Picture a phenylalanine on a loop, next to a helix that carries leucines between aspartates and a lysine. That is our site, on a rhodanese domain-containing protein from the Dipodascaceae.

Here is the target: MASPEIVNWIQSTPEPSVKPSEKDYLEPSAVAELIRRSPKDIAIIDLRKNDFVGGKIKGAFNIPAQSIYHSVDDLYDLFDKAEKKEIIVHCVSSRDRATRTWGWLTDYKNSKGSGPEIFILKGGFNAFKAADGTNDLIDN

And here is our starting minibinder, 64 residues long: MKKWIREALKIFFSYLGISEKYLKEFSEEKLKSIFKVIFQKEFKKFSDEEKFKKFLKELKKKYK

The two are predicted to dock like this:
Amino acid sequence: MASPEIVNWIQSTPEPSVKPSEKDYLEPSAVAELIRRSPKDIAIIDLRKNDFVGGKIKGAFNIPAQSIYHSVDDLYDLFDKAEKKEIIVHCVSSRDRATRTWGWLTDYKNSKGSGPEIFILKGGFNAFKAADGTNDLIDN
Amino acid sequence: MKKWIREALKIFFSYLGISEKYLKEFSEEKLKSIFKVIFQKEFKKFSDEEKFKKFLKELKKKYK
Repeated sequence: MASPEIVNWIQSTPEPSVKPSEKDYLEPSAVAELIRRSPKDIAIIDLRKNDFVGGKIKGAFNIPAQSIYHSVDDLYDLFDKAEKKEIIVHCVSSRDRATRTWGWLTDYKNSKGSGPEIFILKGGFNAFKAADGTNDLIDN
Repeated sequence: MKKWIREALKIFFSYLGISEKYLKEFSEEKLKSIFKVIFQKEFKKFSDEEKFKKFLKELKKKYK
């Protein structure tokens, strides 16, 4: 069950027009590979706020979902200008915050016609931290 | 836009590999929006010049 804060945020922000399908998720191992081989090609957005504990993925930008709605278009344009190929969003489990943010970013990309691809880290920070071989990619 | 906000964004843009000249391609509203969400915890801490200088010094270390 989502926290009261997350429920209020869902109710107070517009529903995105698109929902992710299986192809929009990246496994922890795929994200780890991108960090190791092509860190400059990706932007990782960590959407955690009060649950931003236990470390963070190396290079991720912590931008709480509760703050991001009004700036999603501007962030997309920033990372597009930075020549990022992929934007990867996640929260603690990548269920509510990540899927809504993915939808807003994707709606904006569709309105522009081109730019970075948007993905969700499957299973969120918890899955990434638990995956084999990721310990050196977590900053404490 | 306050001078130290612009200086912080220059450091952040350099970290992202964005040429400093592209700061002019973003409107002031867009730049403030980006600053607010990227540096949200720092946004309301500063009331004097010494704290701004300390923030910028730490930012250069973080986004090296």

Every structure here is a computer prediction, and every outcome is calculated from the modelled interface, not measured.

At the start, the binder's first helix lays Phe12, Phe13, Tyr15 and Leu16 across the target's Phe61, Leu78 and Phe79. Its second helix meets target Lys81, and its third runs from target Asp74 toward Ile63. This design is the current lead, and each variant mutates the lead of the moment and is compared with it.

We begin with glutamine 40 to proline, which is predicted to diminish binding. The loop glutamine only grazes target Pro64 and Ser67, and the variant cannot be placed reliably. Proline may restrict the backbone awkwardly.

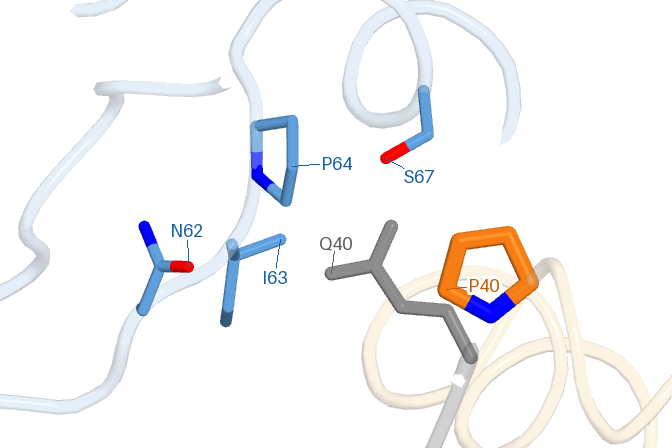
Glutamine 40 to proline, with the old side chain gray, the new one orange, and target Asn62, Pro64 and Ser67 blue. Throughout, dashed lines are the polar contacts of just the one model drawn; a bond that most other predictions lack is treated as absent in the text.

Phenylalanine 26 to histidine, with tyrosine 63 to methionine, is predicted to diminish binding sharply. The phenylalanine rests against target Leu78 and Lys81, while the tyrosine brushes target Phe61. No convincing complex emerges. Histidine may be too polar beside a leucine, but either mutation could be responsible.

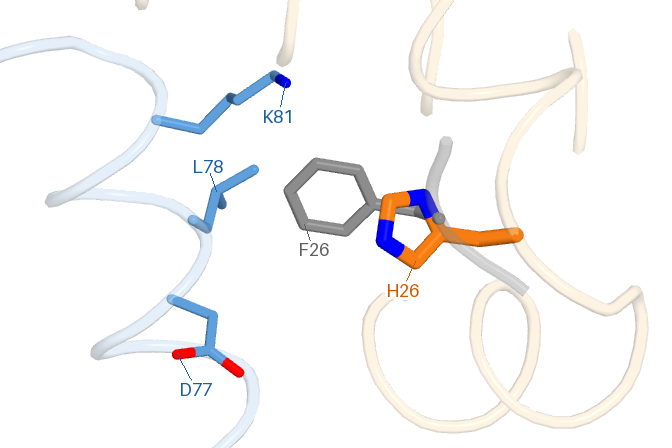
Phenylalanine 26 to histidine, beside target Asp77, Leu78 and Lys81.

Pair tyrosine 15 to tryptophan with lysine 30 to glutamate, and predicted binding diminishes greatly. The tyrosine lies on target Phe61, and the lysine forms salt bridges with target Asp74 and Asp77. The variant's placement is uncertain, though repulsion between acids is a plausible contributor.

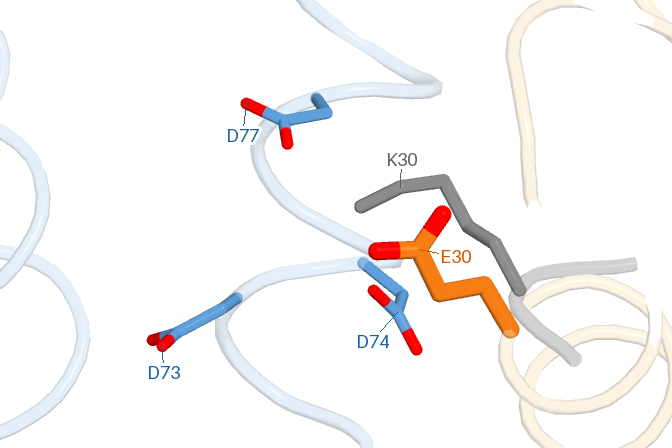
Lysine 30 to glutamate, near target Asp73, Asp74 and Asp77.

Next, phenylalanine 13 to valine and isoleucine 34 to alanine are together predicted to diminish binding. Both original residues touch target Leu78, and the isoleucine also meets target Asp74. Shrinking them probably removes hydrophobic cover, although we have no dependable structure to confirm it.

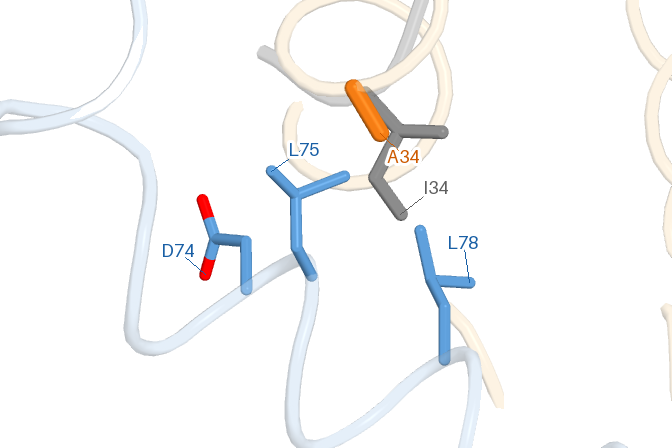
Isoleucine 34 to alanine, with target Asp74, Leu75 and Leu78.

Glutamate 25 to tyrosine is predicted to diminish binding severely. This second-helix glutamate forms a salt bridge with target Lys81, which a neutral ring cannot replace. The variant finds no clear seat, so lost charge and added bulk both remain suspects.

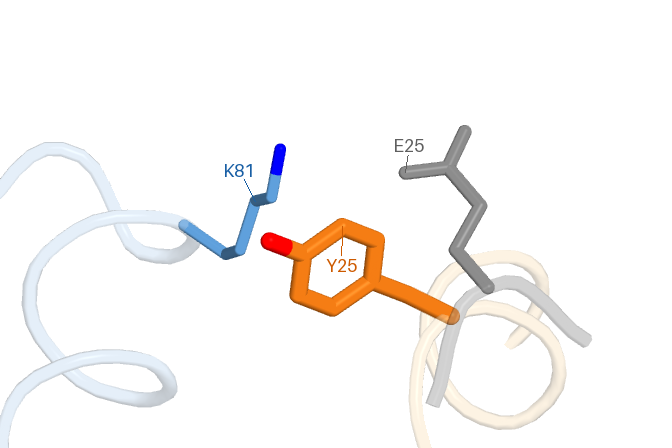
Glutamate 25 to tyrosine, beside target Lys81.

With tyrosine 22 to leucine, predicted binding is essentially unchanged, and we keep the tyrosine. Its ring leans on target Lys81, whereas leucine hardly reaches it, suggesting that this contact matters little here.

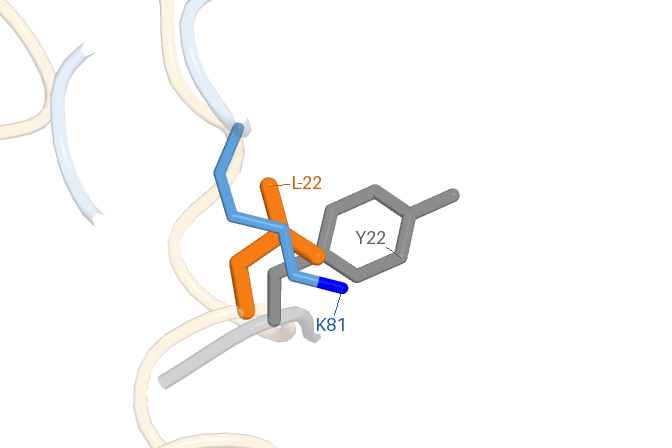
Tyrosine 22 to leucine, beside target Lys81.

Lysine 30 to asparagine plus isoleucine 34 to tyrosine is predicted to diminish binding steeply. Asparagine gives up the charge that pairs with target Asp74 and Asp77, and tyrosine may crowd the space by target Leu78. The new arrangement is unresolved.

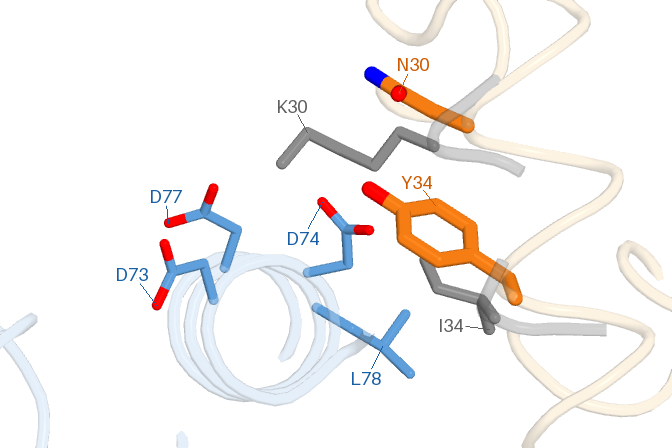
Isoleucine 34 to tyrosine and lysine 30 to asparagine, overlaid on the earlier pose near target Asp74, Asp77 and Leu78.

Isoleucine 34 to leucine is predicted to boost binding greatly. This third-helix side chain trades target Asp74 and Leu78 for target Leu75. Elsewhere, binder Phe26 reaches target Asp74 and binder Gln40 hydrogen-bonds to target Asn62, while binder Ser33 loses its hydrogen bonds and binder Lys30 its bridge to target Asp77. Leucine is the same size as isoleucine but branches farther from the backbone, which may let the helix settle more snugly. This variant becomes the current lead.

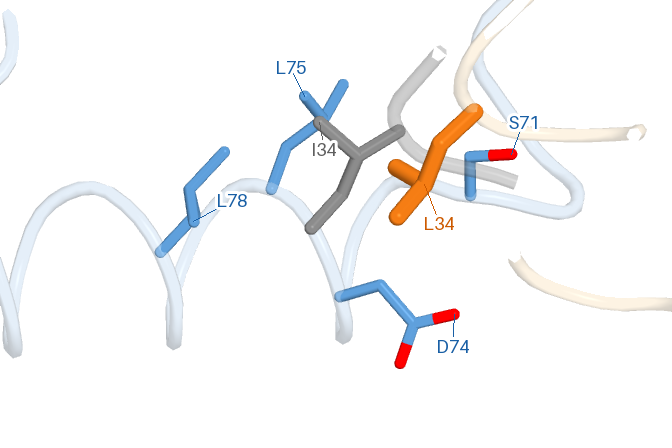
Isoleucine 34 to leucine, among target Ser71, Asp74, Leu75 and Leu78.

Valine 37 to alanine leaves predicted binding about level, so valine stays. Its contact with target Ser71 gives way to light touches along that target loop. New contacts elsewhere, including binder Leu16 with target Ala82, may compensate.

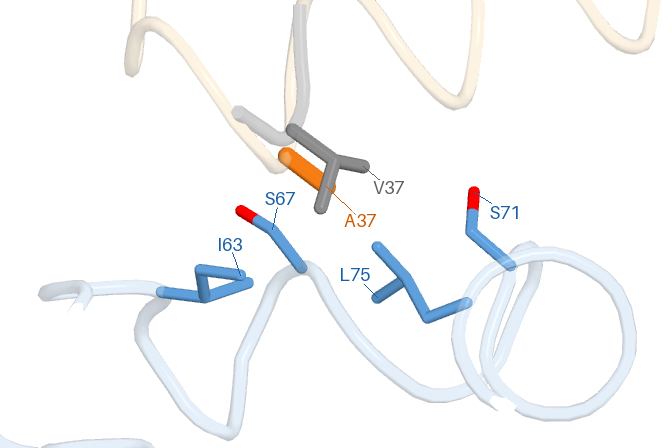
Valine 37 to alanine, near target Ile63, Ser67, Ser71 and Leu75.

Now take glutamate 25 to aspartate with lysine 30 to arginine, a pair predicted to diminish binding. The glutamate has no stable target partner in this lead, and aspartate just skims target Lys81. Arginine keeps the bridge to target Asp74 and restores the one to Asp77, while binder Ile38 leaves target Leu75. These contacts do not readily explain the decline.

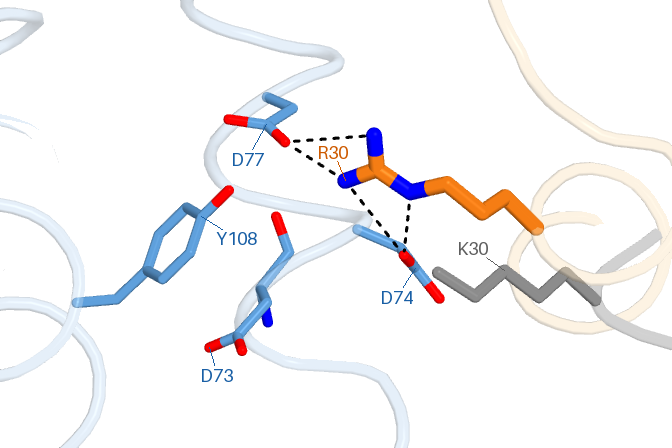
Lysine 30 to arginine, with target Asp73, Asp74, Asp77 and Tyr108.

Combining valine 37 to alanine with glutamine 40 to proline is predicted to diminish binding. Alanine again touches the target only lightly. Proline still meets target Pro64 but cannot donate glutamine's hydrogen bonds to target Asn62. Since the alanine alone is neutral, proline is the likelier cause.

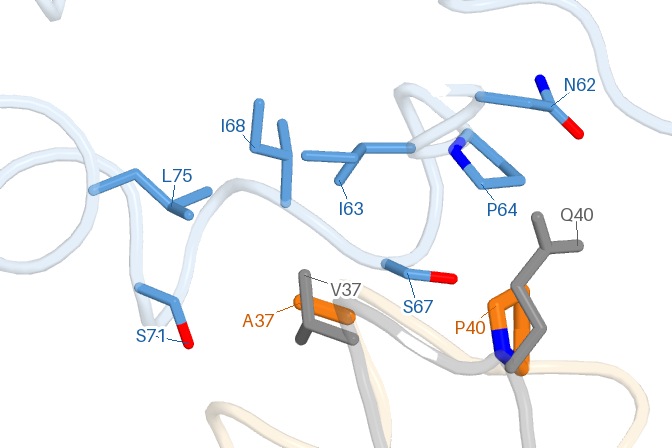
Valine 37 to alanine and glutamine 40 to proline, near target Asn62, Pro64, Ser67 and Ser71.

For leucine 34 to valine with glutamine 40 to tryptophan, the prediction is greatly diminished binding. Tryptophan preserves the hydrogen bonds to target Asn62 and adds contact with target Lys49. Valine, however, meets target Asp74 instead of Leu75, and binder Leu16 leaves target Phe61 and Phe79. Lost hydrophobic packing may outweigh the gains, though neither mutation is tested alone.

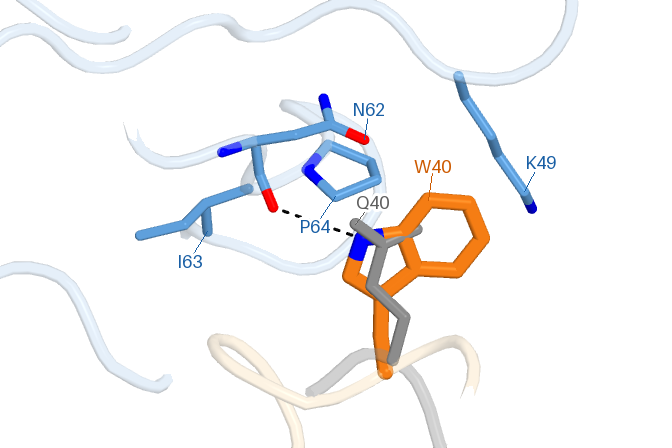
Glutamine 40 to tryptophan, beside target Lys49, Asn62 and Pro64.

Isoleucine 18 to valine, together with serine 33 to alanine, is predicted to boost binding. The loop valine retains target Leu78, Lys81 and Ala82, and alanine, like serine, merely grazes target Ser71. Binder Val37 gains contact with target Ser67. Perhaps valine fits more easily, or alanine steadies the third helix; the contacts cannot tell us. Both mutations join Leu34 in the current lead.

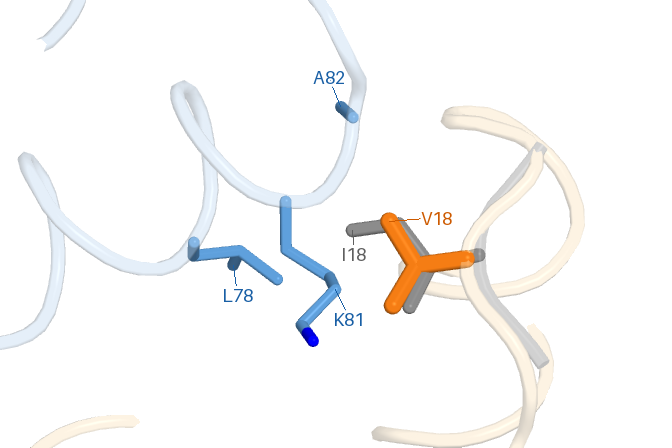
Isoleucine 18 to valine, against target Leu78, Lys81 and Ala82.

Valine 18 to leucine and tyrosine 22 to tryptophan are jointly predicted to diminish binding by a wide margin. Leucine keeps valine's partners, but tryptophan holds only target Lys81, losing the tyrosine's contact with Leu78. Binder Ile38 also leaves target Leu75, so the added bulk may shift the binder.

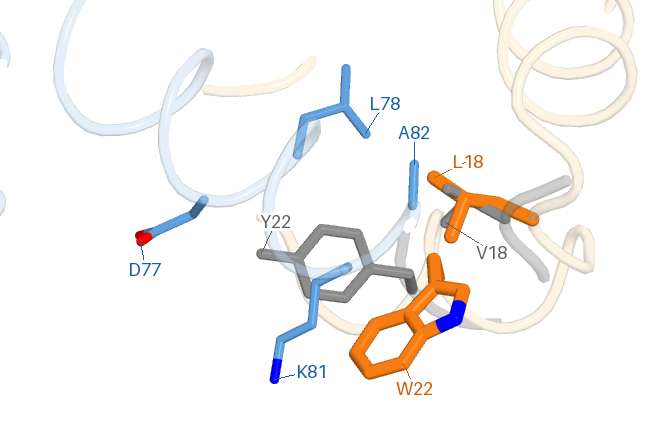
Valine 18 to leucine and tyrosine 22 to tryptophan, near target Leu78, Lys81 and Ala82.

Changing lysine 45 to methionine is predicted to diminish binding. Neither side chain engages the target consistently from this loop. Binder Tyr63 loses its hold on target Phe61, but any link is indirect and unexplained.

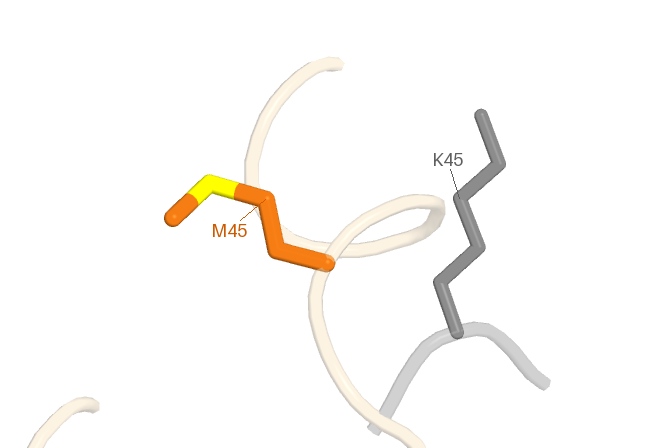
Lysine 45 to methionine, with the old binder overlaid on the new pose and no target residue near enough to draw.

When phenylalanine 12 to leucine accompanies valine 37 to alanine, predicted binding diminishes. Alanine keeps contact with target Ser67, but leucine reaches only target Phe61, where the ring spans Phe61 and Leu78. Binder Leu16 also loses target Phe61. The alanine's neutral result in an earlier lead points tentatively to the missing ring.

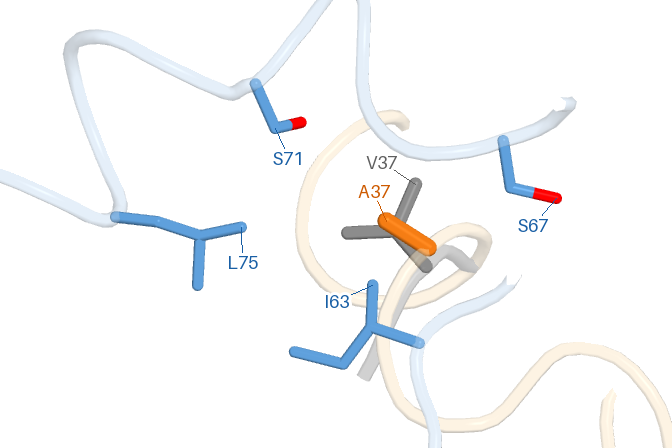
Valine 37 to alanine, with target Ile63, Ser67, Ser71 and Leu75.

Leucine 16 to glutamate with leucine 34 to arginine is predicted to diminish binding drastically. Binder Leu16 nestles among target Phe61, Leu78 and Phe79, and binder Leu34 sits on target Leu75. The variant yields no trustworthy complex, plausibly because burying charges against these oily surfaces is costly.

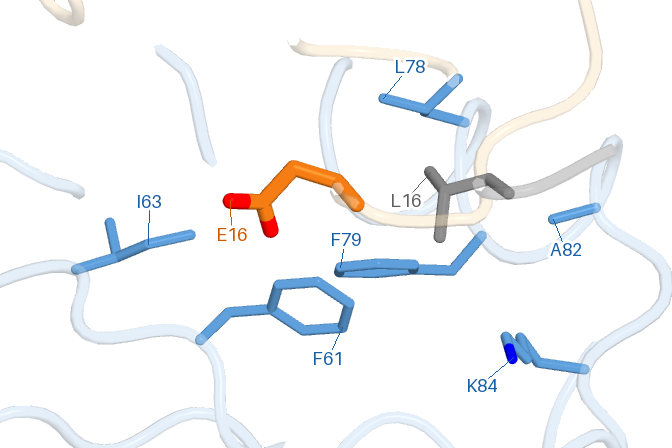
Leucine 16 to glutamate, overlaid on the earlier pose near target Phe61, Leu78 and Phe79.

So the best design carries isoleucine 18 to valine, serine 33 to alanine and isoleucine 34 to leucine. Together they are predicted to boost binding greatly over the start, with a confidently modelled interface.

Here is its sequence: MKKWIREALKIFFSYLGVSEKYLKEFSEEKLKALFKVIFQKEFKKFSDEEKFKKFLKELKKKYK

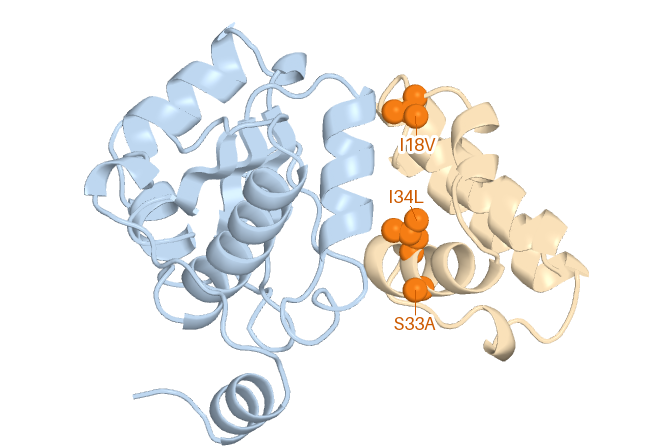
The final complex, with the target pale blue, the binder pale orange and the mutated side chains as orange spheres.

What, then, does this target want? The predictions favor well-fitted hydrophobic cover for its Phe61, Leu75, Leu78 and Phe79. On the binder, that suggests an aromatic ring at position 12, leucine at 16 and, most clearly, leucine at 34. Compact valine at 18 and alanine at 33 are favored as a pair.

Around that core, the predictions favor binder Lys30 facing target Asp74, a hydrogen-bonding binder Gln40 facing target Asn62, and keeping binder Glu25. Binder positions 22 and 37 each tolerate a smaller side chain when changed alone. Avoid proline at 40 and tyrosine at 25 and, on the less direct evidence of paired mutations, charges or smaller side chains in the core, an acid at 30, and extra bulk at 18 and 22.